The starting design is an antibody Fv directed at a CarD family transcriptional regulator from Clostridium. Its heavy and light chains sit against a largely helical, acid-rich patch near the target's C-terminus.

Target: MFKVDEYIMCARNGVCRVIDIVVPDIKRDNNSSEYYKLQPVYDNKSIVYIPVNSDKIIMRELISKEKAKDLINNINLIEDLSFADDKVREQKYKEIIHTYKCKELIKIVKTLYSKKKKSSVEKSRNTTIDNKYLKVAEDYLLGELSISLDISKEEVENYIVESMKRYA

Starting design: VH: EVQLQQSGPVLVKPGASVKISCKASGYTSTKSDTHWVRQSNGKSLEWIGRINPDNGFKSYKHNFKDKASLTVDKSSSTAYMELHSLTSEDSAVYYCARGLFSYWGQGTTLTVSS VL: QAVVTQESALTTSPGETVTLTCRSSTGAVKVDHYPNWVQEKPDHLFTGLIAGMGRRAPGVPARFSGSLIGDKAALTITGAQTEDEAIYFCALRYDSHRVFGGGTKLTVL

Predicted complex (target, then binder):
């Protein structure tokens, strides 16, 4: 069970703070189930209510600071993505994103950061598709790592890039 | 072009509070913290604290925990630092910085005089 | 309390390569210390040079580079110019905090 003031990853909502655990005032059909009252950290005007025992929404603790450092420091061990065609690529991006796991999301970020460094002249449809899914993966990954490492998203990005350079 | 515009110089008596502003223009990214730094007597730099405009997270150097209060108004791209219970030892030039210290404000001179 | 130590002063000549260093009292400087290098010119004109260890700030000439050398962070100026005469500060990150060094006054004769 998550505690009040804990930060969690909540699918589609990103990193959220647990504001409260409540039983709704309006009781439908005698069920008084508890809900997490969540505030998305990067959209603090929103409030989301999710049942404590939901089996439909991924909710998990954030990656620990030590595991976050290990993930970035050992980025050379992270699987590079390669694809036979554009349809397979887009489907794989969707699959990775919907895990909401740092170890999966970083595969997209690593692969596309490497591609950006090499592609100053190439214009392609892949660049448009890649930019779409990179933005989504960055939002989840950098958002979570920023909180777990207690540094800015810009610092996380630089940490990843510098770790990639050390193994180049 | 990125610019950080700080509020003007301040002269106050001991015990007062002051609020220094730092407005960003030409830089709309929320990825970067606003850091606050002071320089006394034109010498070394002392980091005061930082605030993240995306998530509101703050950190302060230990000796500034009760001295400084950092806030941000995301809609106006303005960060604020309030300094409390001022003494003559707080007289310095105060700077804001963003983009991992790439961009600096022009400085705000604070003079605390009895 | 971590202390960041820099050379107090260095002298170089136009066209020479000079390296400034930044040492941590806690041990070897690593990537997660995120070394930042900042230049102060007269009238308190502060400009970022290196945003993180290896990233030059926008508009910073390519002669400025950041690296780790041994157990220290380093700023290297390859082909120093007279306009590089300034005070150079490094800052190291410890968790969410920053600690500035005392600054290095670079003289270019």
């Amino acid at each position: 069970m998550f505690k009040v003031d804990e930060y969690i990853m909540c699918a589609r909502n990103g990193v959220c703070r647990v504001i409260d655990i409540v039983v709704p005032d309006i009781k439908r059909d005698n069920n008084s189930s508890e809900y997490y009252k969540l505030q998305p950290v990067y959209d603090n005007k929103s409030i989301v209510y999710i049942p404590v025992n939901s089996d439909k929404i991924i909710m998990r603790e954030l990656i620990s600071k030590e595991k976050a450092k290990d993930l970035i420091n050992n980025i050379n061990l992270i699987e590079d993505l390669s694809f036979a065609d554009d349809k397979v690529r887009e489907q794989k991006y969707k699959e990775i994103i919907h895990t909401y796991k740092c170890k999966e999301l970083i595969k997209i970020v690593k692969t596309l950061y490497s591609k950006k460094k090499k592609s100053s002249v190439e214009k392609s449809r892949n660049t448009t598709i890649d930019n779409k899914y990179l933005k989504v993966a960055e939002d989840y990954l950098l958002g979570e790592l920023s909180i777990s490492l207690d540094i800015s998203k810009e610092e996380v990005e630089n940490y990843i890039v510098e770790s990639m350079k050390r193994y180049a | 072009e990125v610019q950080l515009q700080q509020s003007g110089p301040v002269l106050v008596k001991p015990g007062a509070s002051v609020k220094i502003s730092c407005k960003a223009s030409g830089y709309t990214s929320t990825k970067s913290d606003t850091h606050w730094v002071r320089q006394s007597n034109g010498k070394s730099l002392e980091w005061i604290g930082r605030i993240n405009p995306d998530n509101g997270f703050k950190s302060y150097k230990h000796n500034f925990k009760d001295k400084a209060s950092l806030t941000v108004d995301k809609s106006s791209s303005t960060a604020y630092m309030e300094l409390h219970s001022l003494t003559s030892e707080d007289s310095a030039v105060y700077y804001c910085a963003r983009g991992l210290f790439s961009y600096w404000g022009q400085g705000t001179t604070l003079t605390v005089s009895s | 309390q971590a202390v960041v130590t820099q050379e107090s002063a260095l002298t170089t000549s136009p066209g020479e390569t000079v390296t400034l260093t930044c040492r941590s009292s806690t041990g070897a400087v690593k990537v997660d210390h995120y070394p930042n290098w900042v230049q102060e010119k007269p009238d308190h004109l502060f400009t970022g040079l290196i945003a993180g260890m290896g990233r030059r700030a926008p508009g910073v000439p390519a002669r400025f580079s950041g690296s780790l050398i041994g157990d220290k962070a380093a700023l290297t100026i390859t082909g120093a110019q007279t306009e590089d005469e300034a005070i150079y500060f490094c800052a190291l990150r410890y968790d969410s905090h920053r600690v500035f060094g005392g600054g290095t006054k670079l003289t270019v004769l």

Numbering runs sequentially along each chain. The heavy loops meet target Tyr42 and the stretch from Ile147 to Glu157, while the light loops extend the interface to Lys65, Lys69 and Glu162. All structures and binding effects here are computed, not measured, and may be mistaken. Each mutant is built on, and compared with, the best design so far, called the incumbent.

Problem: Heavy Asp54 packs on target Tyr42 and pairs with Lys153, and light Asp95 pairs with target Lys65. Would heavy D54V with light D95Q lose grip?

Solution: Yes, the predicted grip loosens greatly, and no reliable pose emerges. Both mutations remove an acid facing a lysine, so either could be responsible.

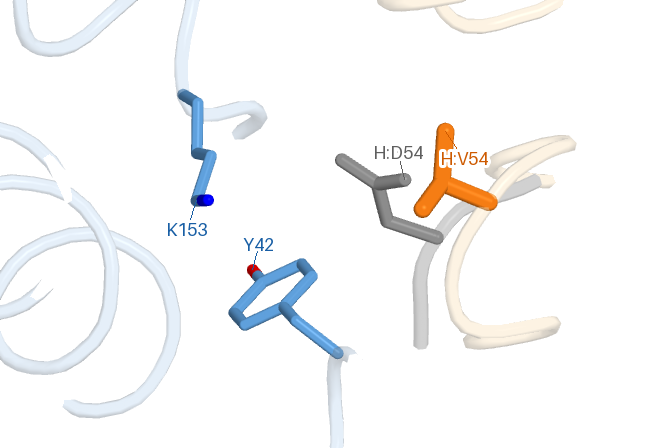
Heavy D54V near target Tyr42 and Lys153, with the old side chain gray, the new one orange and target residues blue. In every panel, a dashed line is a polar contact in that particular model; the text goes by what most predictions agree on, which may be fewer bonds.

Problem: Heavy Gly99 grazes target Glu154, and light Ser96 hydrogen-bonds to target Asp150. Should heavy G99D with light S96T bind worse than the incumbent?

Solution: Yes, far worse by prediction, with no convincing placement. The new aspartate may repel Glu154, or threonine's methyl may crowd Asp150.

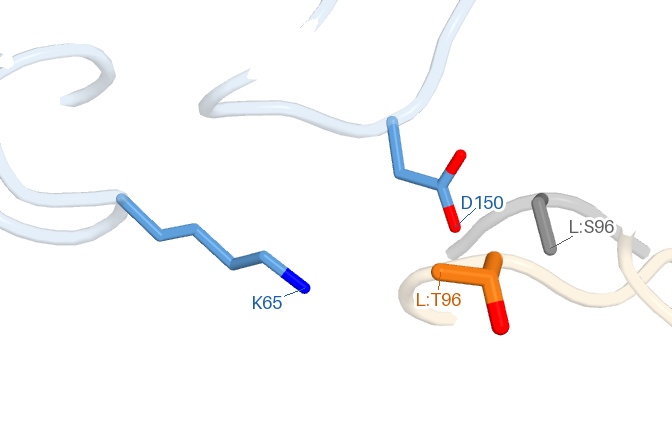
Light S96T with target Lys65 and Asp150.

Problem: Heavy Tyr27 brushes target Glu154, and heavy Asn52 brushes Ser146 and Ser152. What is the verdict on heavy Y27F with N52R?

Solution: Indifferent, with no real change predicted. Phe27 makes no lasting contact. Arg52 hydrogen-bonds to target Ser146 and the Ile151 backbone, but heavy Asp54 loses its salt bridge to Lys153, perhaps cancelling the gain.

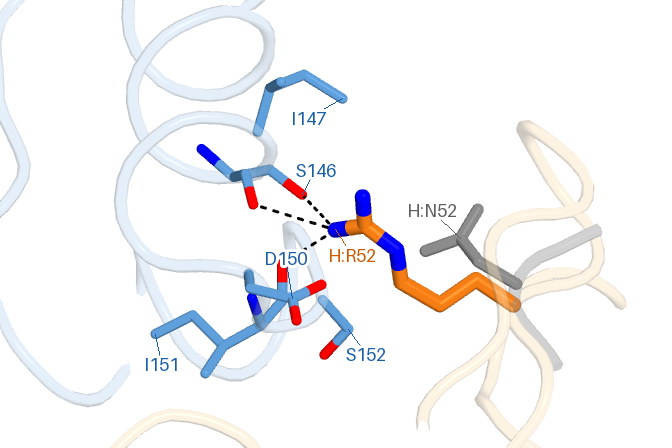
Heavy N52R among target Ser146, Ile147, Asp150, Ile151 and Ser152.

Problem: Heavy Gly99 lies at the fringe of target Glu154. Would G99S alone loosen the grip?

Solution: No, the modelled grip stays about the same. Serine also just grazes Glu154, so a small neutral side chain seems to fit.

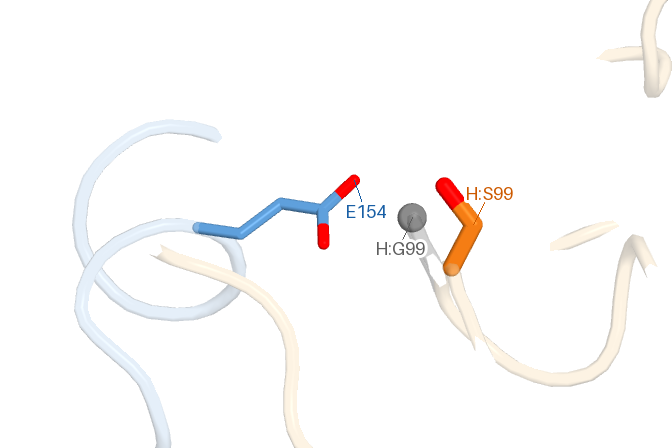
Heavy G99S beside target Glu154.

Problem: Light Gly52 has no consistent target contact. Should light G52P bind worse?

Solution: Yes, it is expected to bind worse. Its backbone gains a hydrogen bond to target Asn158, but light Arg55 and Arg93 lose their salt bridges to Glu154 and Glu155. Rigid proline may shift how the light chain sits.

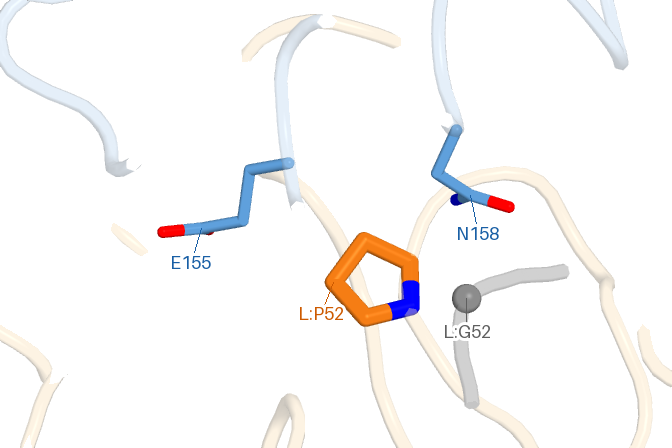
Light G52P near target Glu155 and Asn158.

Problem: Heavy Lys31 rests on target Lys153 and Glu154 and pairs with Glu157. Light Arg93 rests on target Ile151 and pairs with Glu155. How does heavy K31Q with light R93Y fare?

Solution: Unfavorably, with much weaker predicted binding and no trustworthy pose. Removing positive charge opposite these acids is a plausible cause, though neither mutation is tested alone.

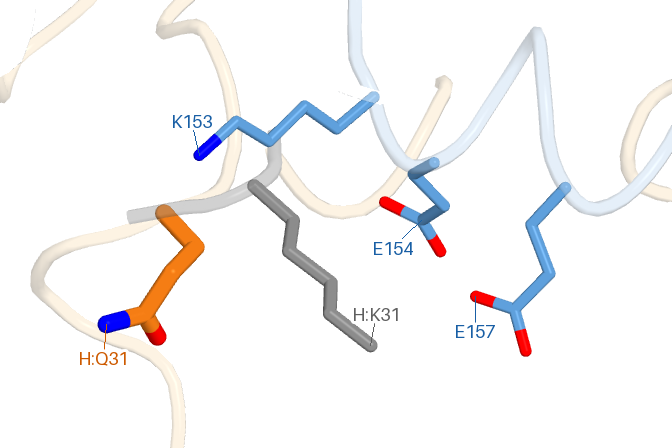
Heavy K31Q laid onto the earlier design's pose, with target Lys153, Glu154 and Glu157.

Problem: Heavy Phe57 lies against target Tyr7 and Ile147. Would F57V lose grip?

Solution: Yes, the computed grip is far looser, and the complex has no dependable arrangement. Valine is hydrophobic too, but probably too short to reach this surface.

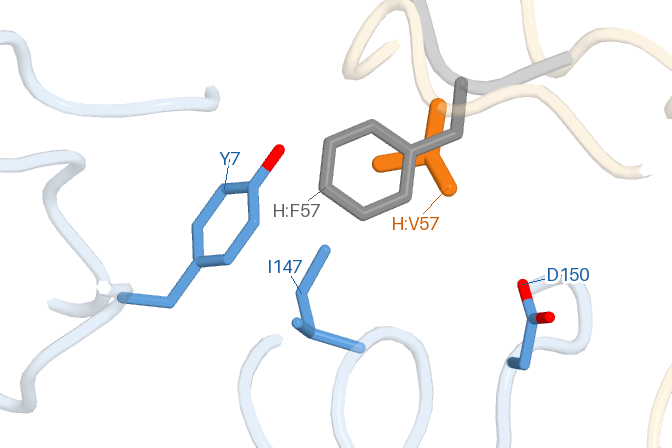
Heavy F57V with target Tyr7, Ile147 and Asp150.

Problem: Heavy Arg50 forms a salt bridge with target Asp150, while light framework Ala51 makes no regular contact. Should heavy R50F with light A51S bind worse?

Solution: Yes, it is predicted to bind far worse, without a credible pose. Phenylalanine cannot neutralize Asp150, which is the likelier explanation, although the serine may contribute.

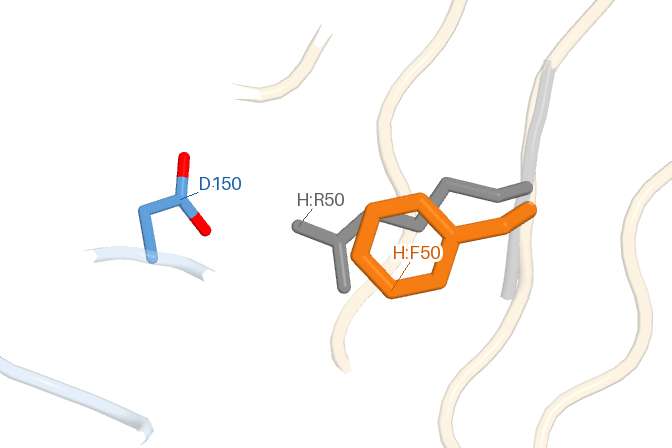
Heavy R50F laid onto the earlier design's pose, with target Asp150.

Problem: Heavy Leu100 packs on target Glu154 and Glu155, and light Tyr34 on Asn158. What is the verdict on heavy L100I with light Y34W?

Solution: Indifferent, as predicted binding hardly moves. Isoleucine keeps leucine's contacts, and tryptophan spreads onto target Tyr159 and Glu162 without evident benefit.

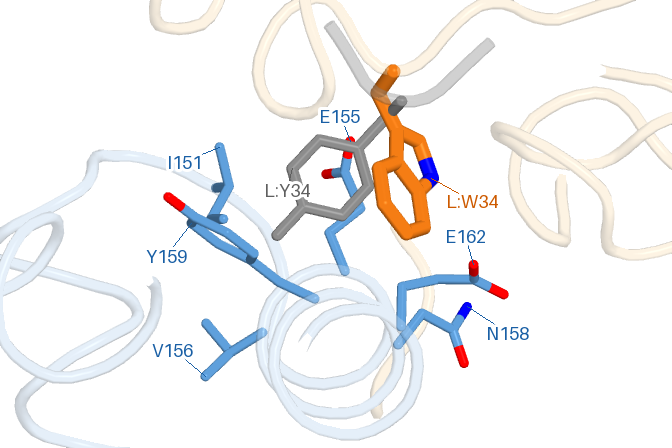
Light Y34W among target Ile151, Glu155, Val156, Asn158, Tyr159 and Glu162.

Problem: Heavy Phe57 covers target Tyr7 and Ile147, and light Gly54 skims target Glu162. Would heavy F57R with light G54S lose grip?

Solution: No, the predicted grip tightens, and this mutant becomes the incumbent. Arg57 still reaches Ile147 and adds a salt bridge to Asp150, while Ser54 hydrogen-bonds to Glu162 and Lys165. Arginine seems to supply the length valine lacks, but either mutation could drive the gain.

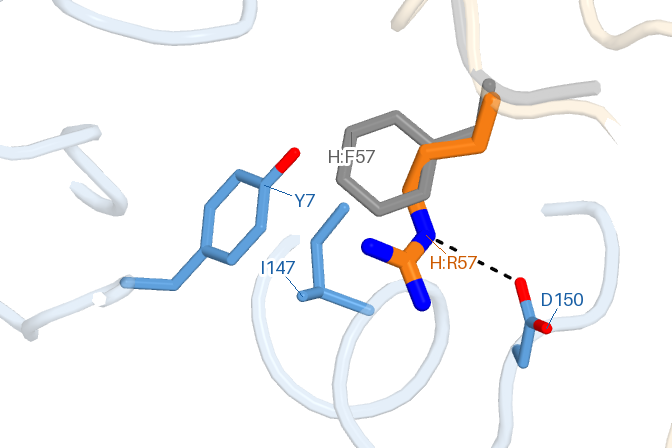
Heavy F57R with target Tyr7, Ile147 and Asp150.

Problem: Light Met53 packs on target Glu162. Light Arg55 pairs with Glu154 and hydrogen-bonds through its backbone to Glu162. Should light M53T with R55K bind worse?

Solution: No, it is expected to bind better, and both mutations carry forward. Thr53 stays on Glu162, while Lys55 gives up the salt bridge and only skims the target. The backbone at light Ala51 and Gly52 now hydrogen-bonds to Asn158, suggesting that smaller side chains let the loop settle.

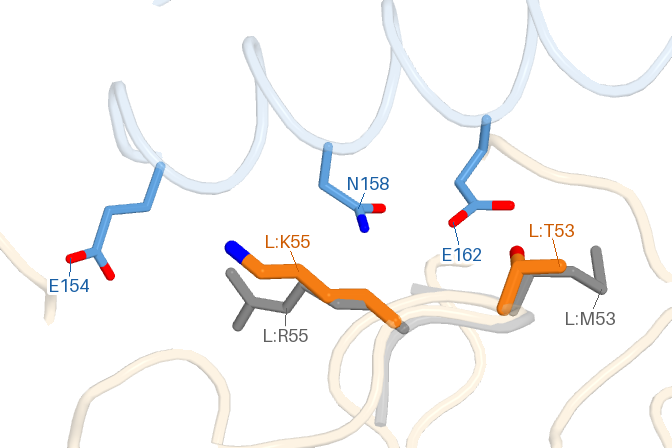
Light R55K and M53T with target Glu154, Asn158 and Glu162.

Problem: Light Tyr34 now rests on target Ile151, Glu155 and Tyr159. What is the verdict on Y34M?

Solution: Favorable, with stronger predicted binding, making this the incumbent. Methionine keeps Glu155 and Tyr159, while heavy Lys31, Ser32 and Arg50 gain hydrogen bonds to target Ser152, Glu154 and Asp150 respectively. A flexible side chain may let the heavy chain seat better than a rigid ring does.

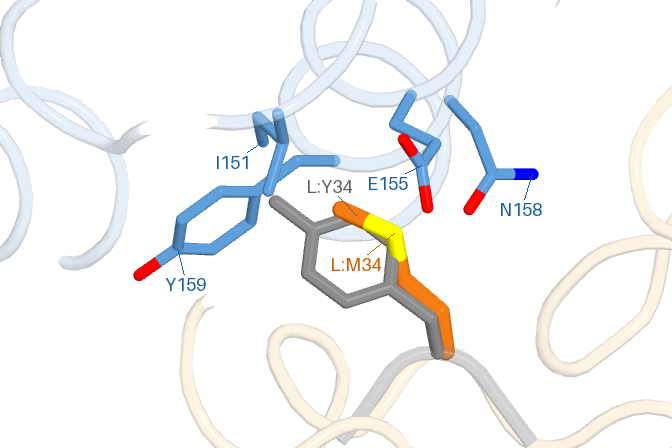
Light Y34M with target Ile151, Glu155, Asn158 and Tyr159.

Problem: Heavy Lys31 lies along target Ser152 to Glu154, making backbone hydrogen bonds, and light Asp32 packs on target Tyr159. Would heavy K31R with light D32G lose grip?

Solution: No, the modelled grip is about the same. Arg31 keeps the backbone bonding and pairs with target Glu157, while Gly32 largely lets go of Tyr159. These effects may offset each other.

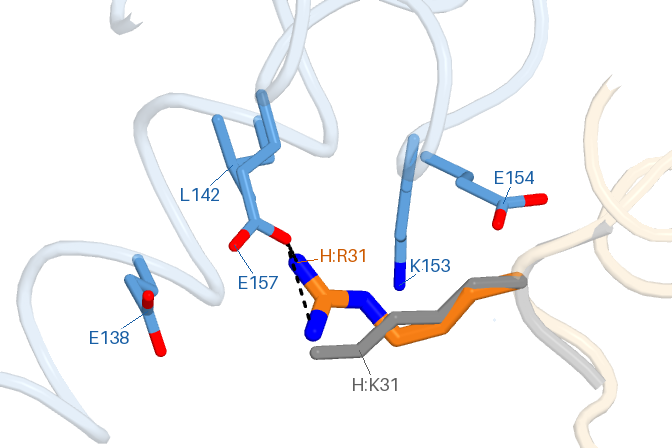
Heavy K31R with target Glu138, Leu142, Lys153, Glu154 and Glu157.

Problem: Heavy Leu100 now touches target Glu154, Glu155 and Asn158. Should L100S bind worse?

Solution: No, it is predicted to bind about as well. Serine only grazes Glu155 and heavy Lys31 loses backbone bonds, while heavy Arg50 and Arg57 gain packing. Bulk here appears dispensable.

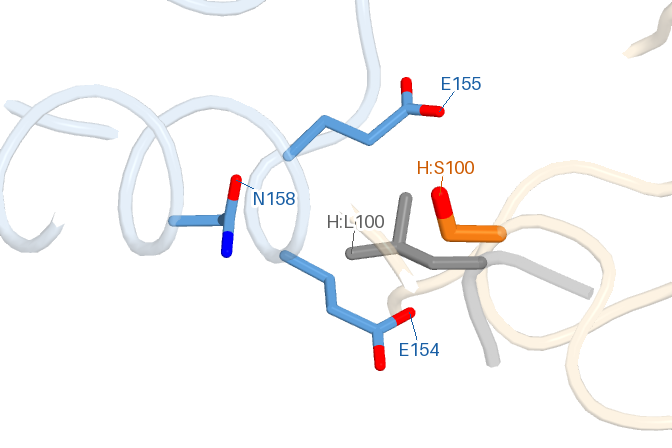
Heavy L100S with target Glu154, Glu155 and Asn158.

Problem: Heavy Gly99 still skims target Glu154. What is the verdict on G99S in this incumbent?

Solution: Indifferent again, by prediction. Serine remains marginal to the interface, and hydrogen bonds lost at heavy Ser32 and Arg50 carry no evident cost.

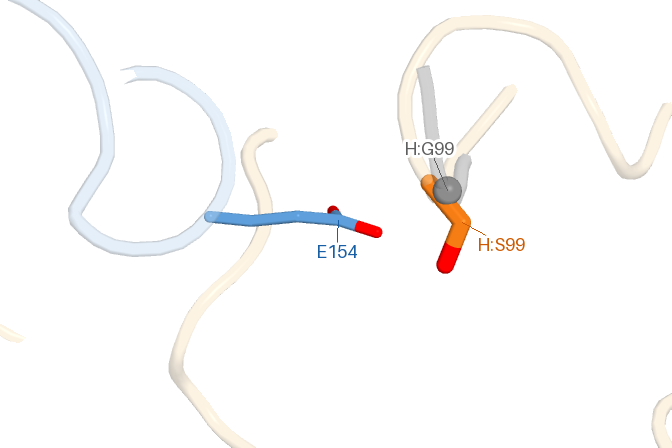
Heavy G99S beside target Glu154.

Problem: The backbone of light Gly52 hydrogen-bonds to target Asn158, and light Asp95 pairs with target Lys65. Would light G52R with D95I lose grip?

Solution: Yes, the predicted grip loosens sharply, leaving no reliable pose. Arginine may disturb a loop that suits glycine, and isoleucine cannot pair with Lys65. Their effects cannot be separated.

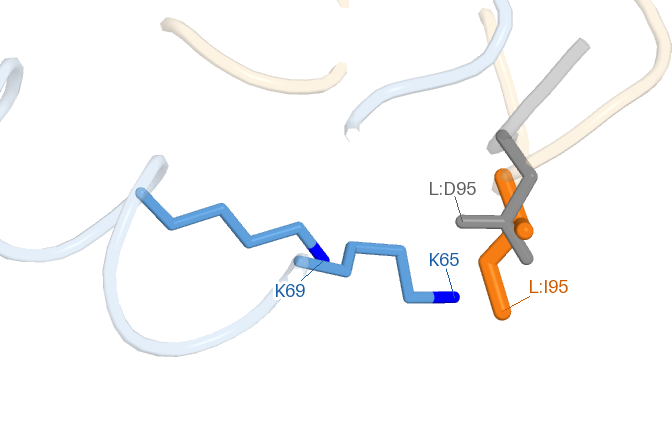
Light D95I laid onto the earlier design's pose, with target Lys65 and Lys69.

The best design overall carries heavy F57R and light Y34M, M53T, G54S and R55K. It is predicted to bind far better than the start, with a confidently modelled interface.

Final design: VH: EVQLQQSGPVLVKPGASVKISCKASGYTSTKSDTHWVRQSNGKSLEWIGRINPDNGRKSYKHNFKDKASLTVDKSSSTAYMELHSLTSEDSAVYYCARGLFSYWGQGTTLTVSS VL: QAVVTQESALTTSPGETVTLTCRSSTGAVKVDHMPNWVQEKPDHLFTGLIAGTSKRAPGVPARFSGSLIGDKAALTITGAQTEDEAIYFCALRYDSHRVFGGGTKLTVL

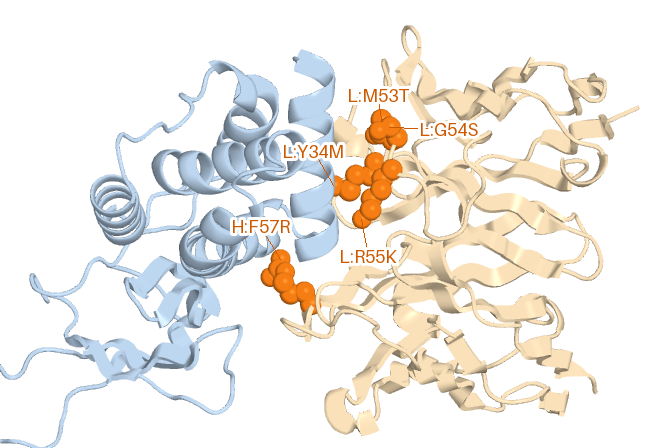
The final complex, with the target pale blue, the binder pale orange and the changed side chains as orange spheres.

For this target, the predictions favor positive charge facing the central acids: heavy Arg50 and Arg57 at Asp150, and light Arg98 at Glu155. They also favor keeping heavy Asp54 and light Asp95 opposite target Lys153 and Lys65, lysine or arginine at heavy 31, and light Arg93 on target Ile151, although that evidence comes from paired mutations.

Along the target helix from Glu155 to Lys165, they favor flexible methionine at light 34 and a compact light loop, with Gly52 against Asn158 and Thr53 and Ser54 against Glu162. Heavy 99 tolerates serine, and heavy 100 accepts isoleucine or serine. The changes to avoid are a short side chain at heavy 57, proline at light 52 and, less certainly, an acid at heavy 99 or neutral replacements for the charged residues that anchor the interface.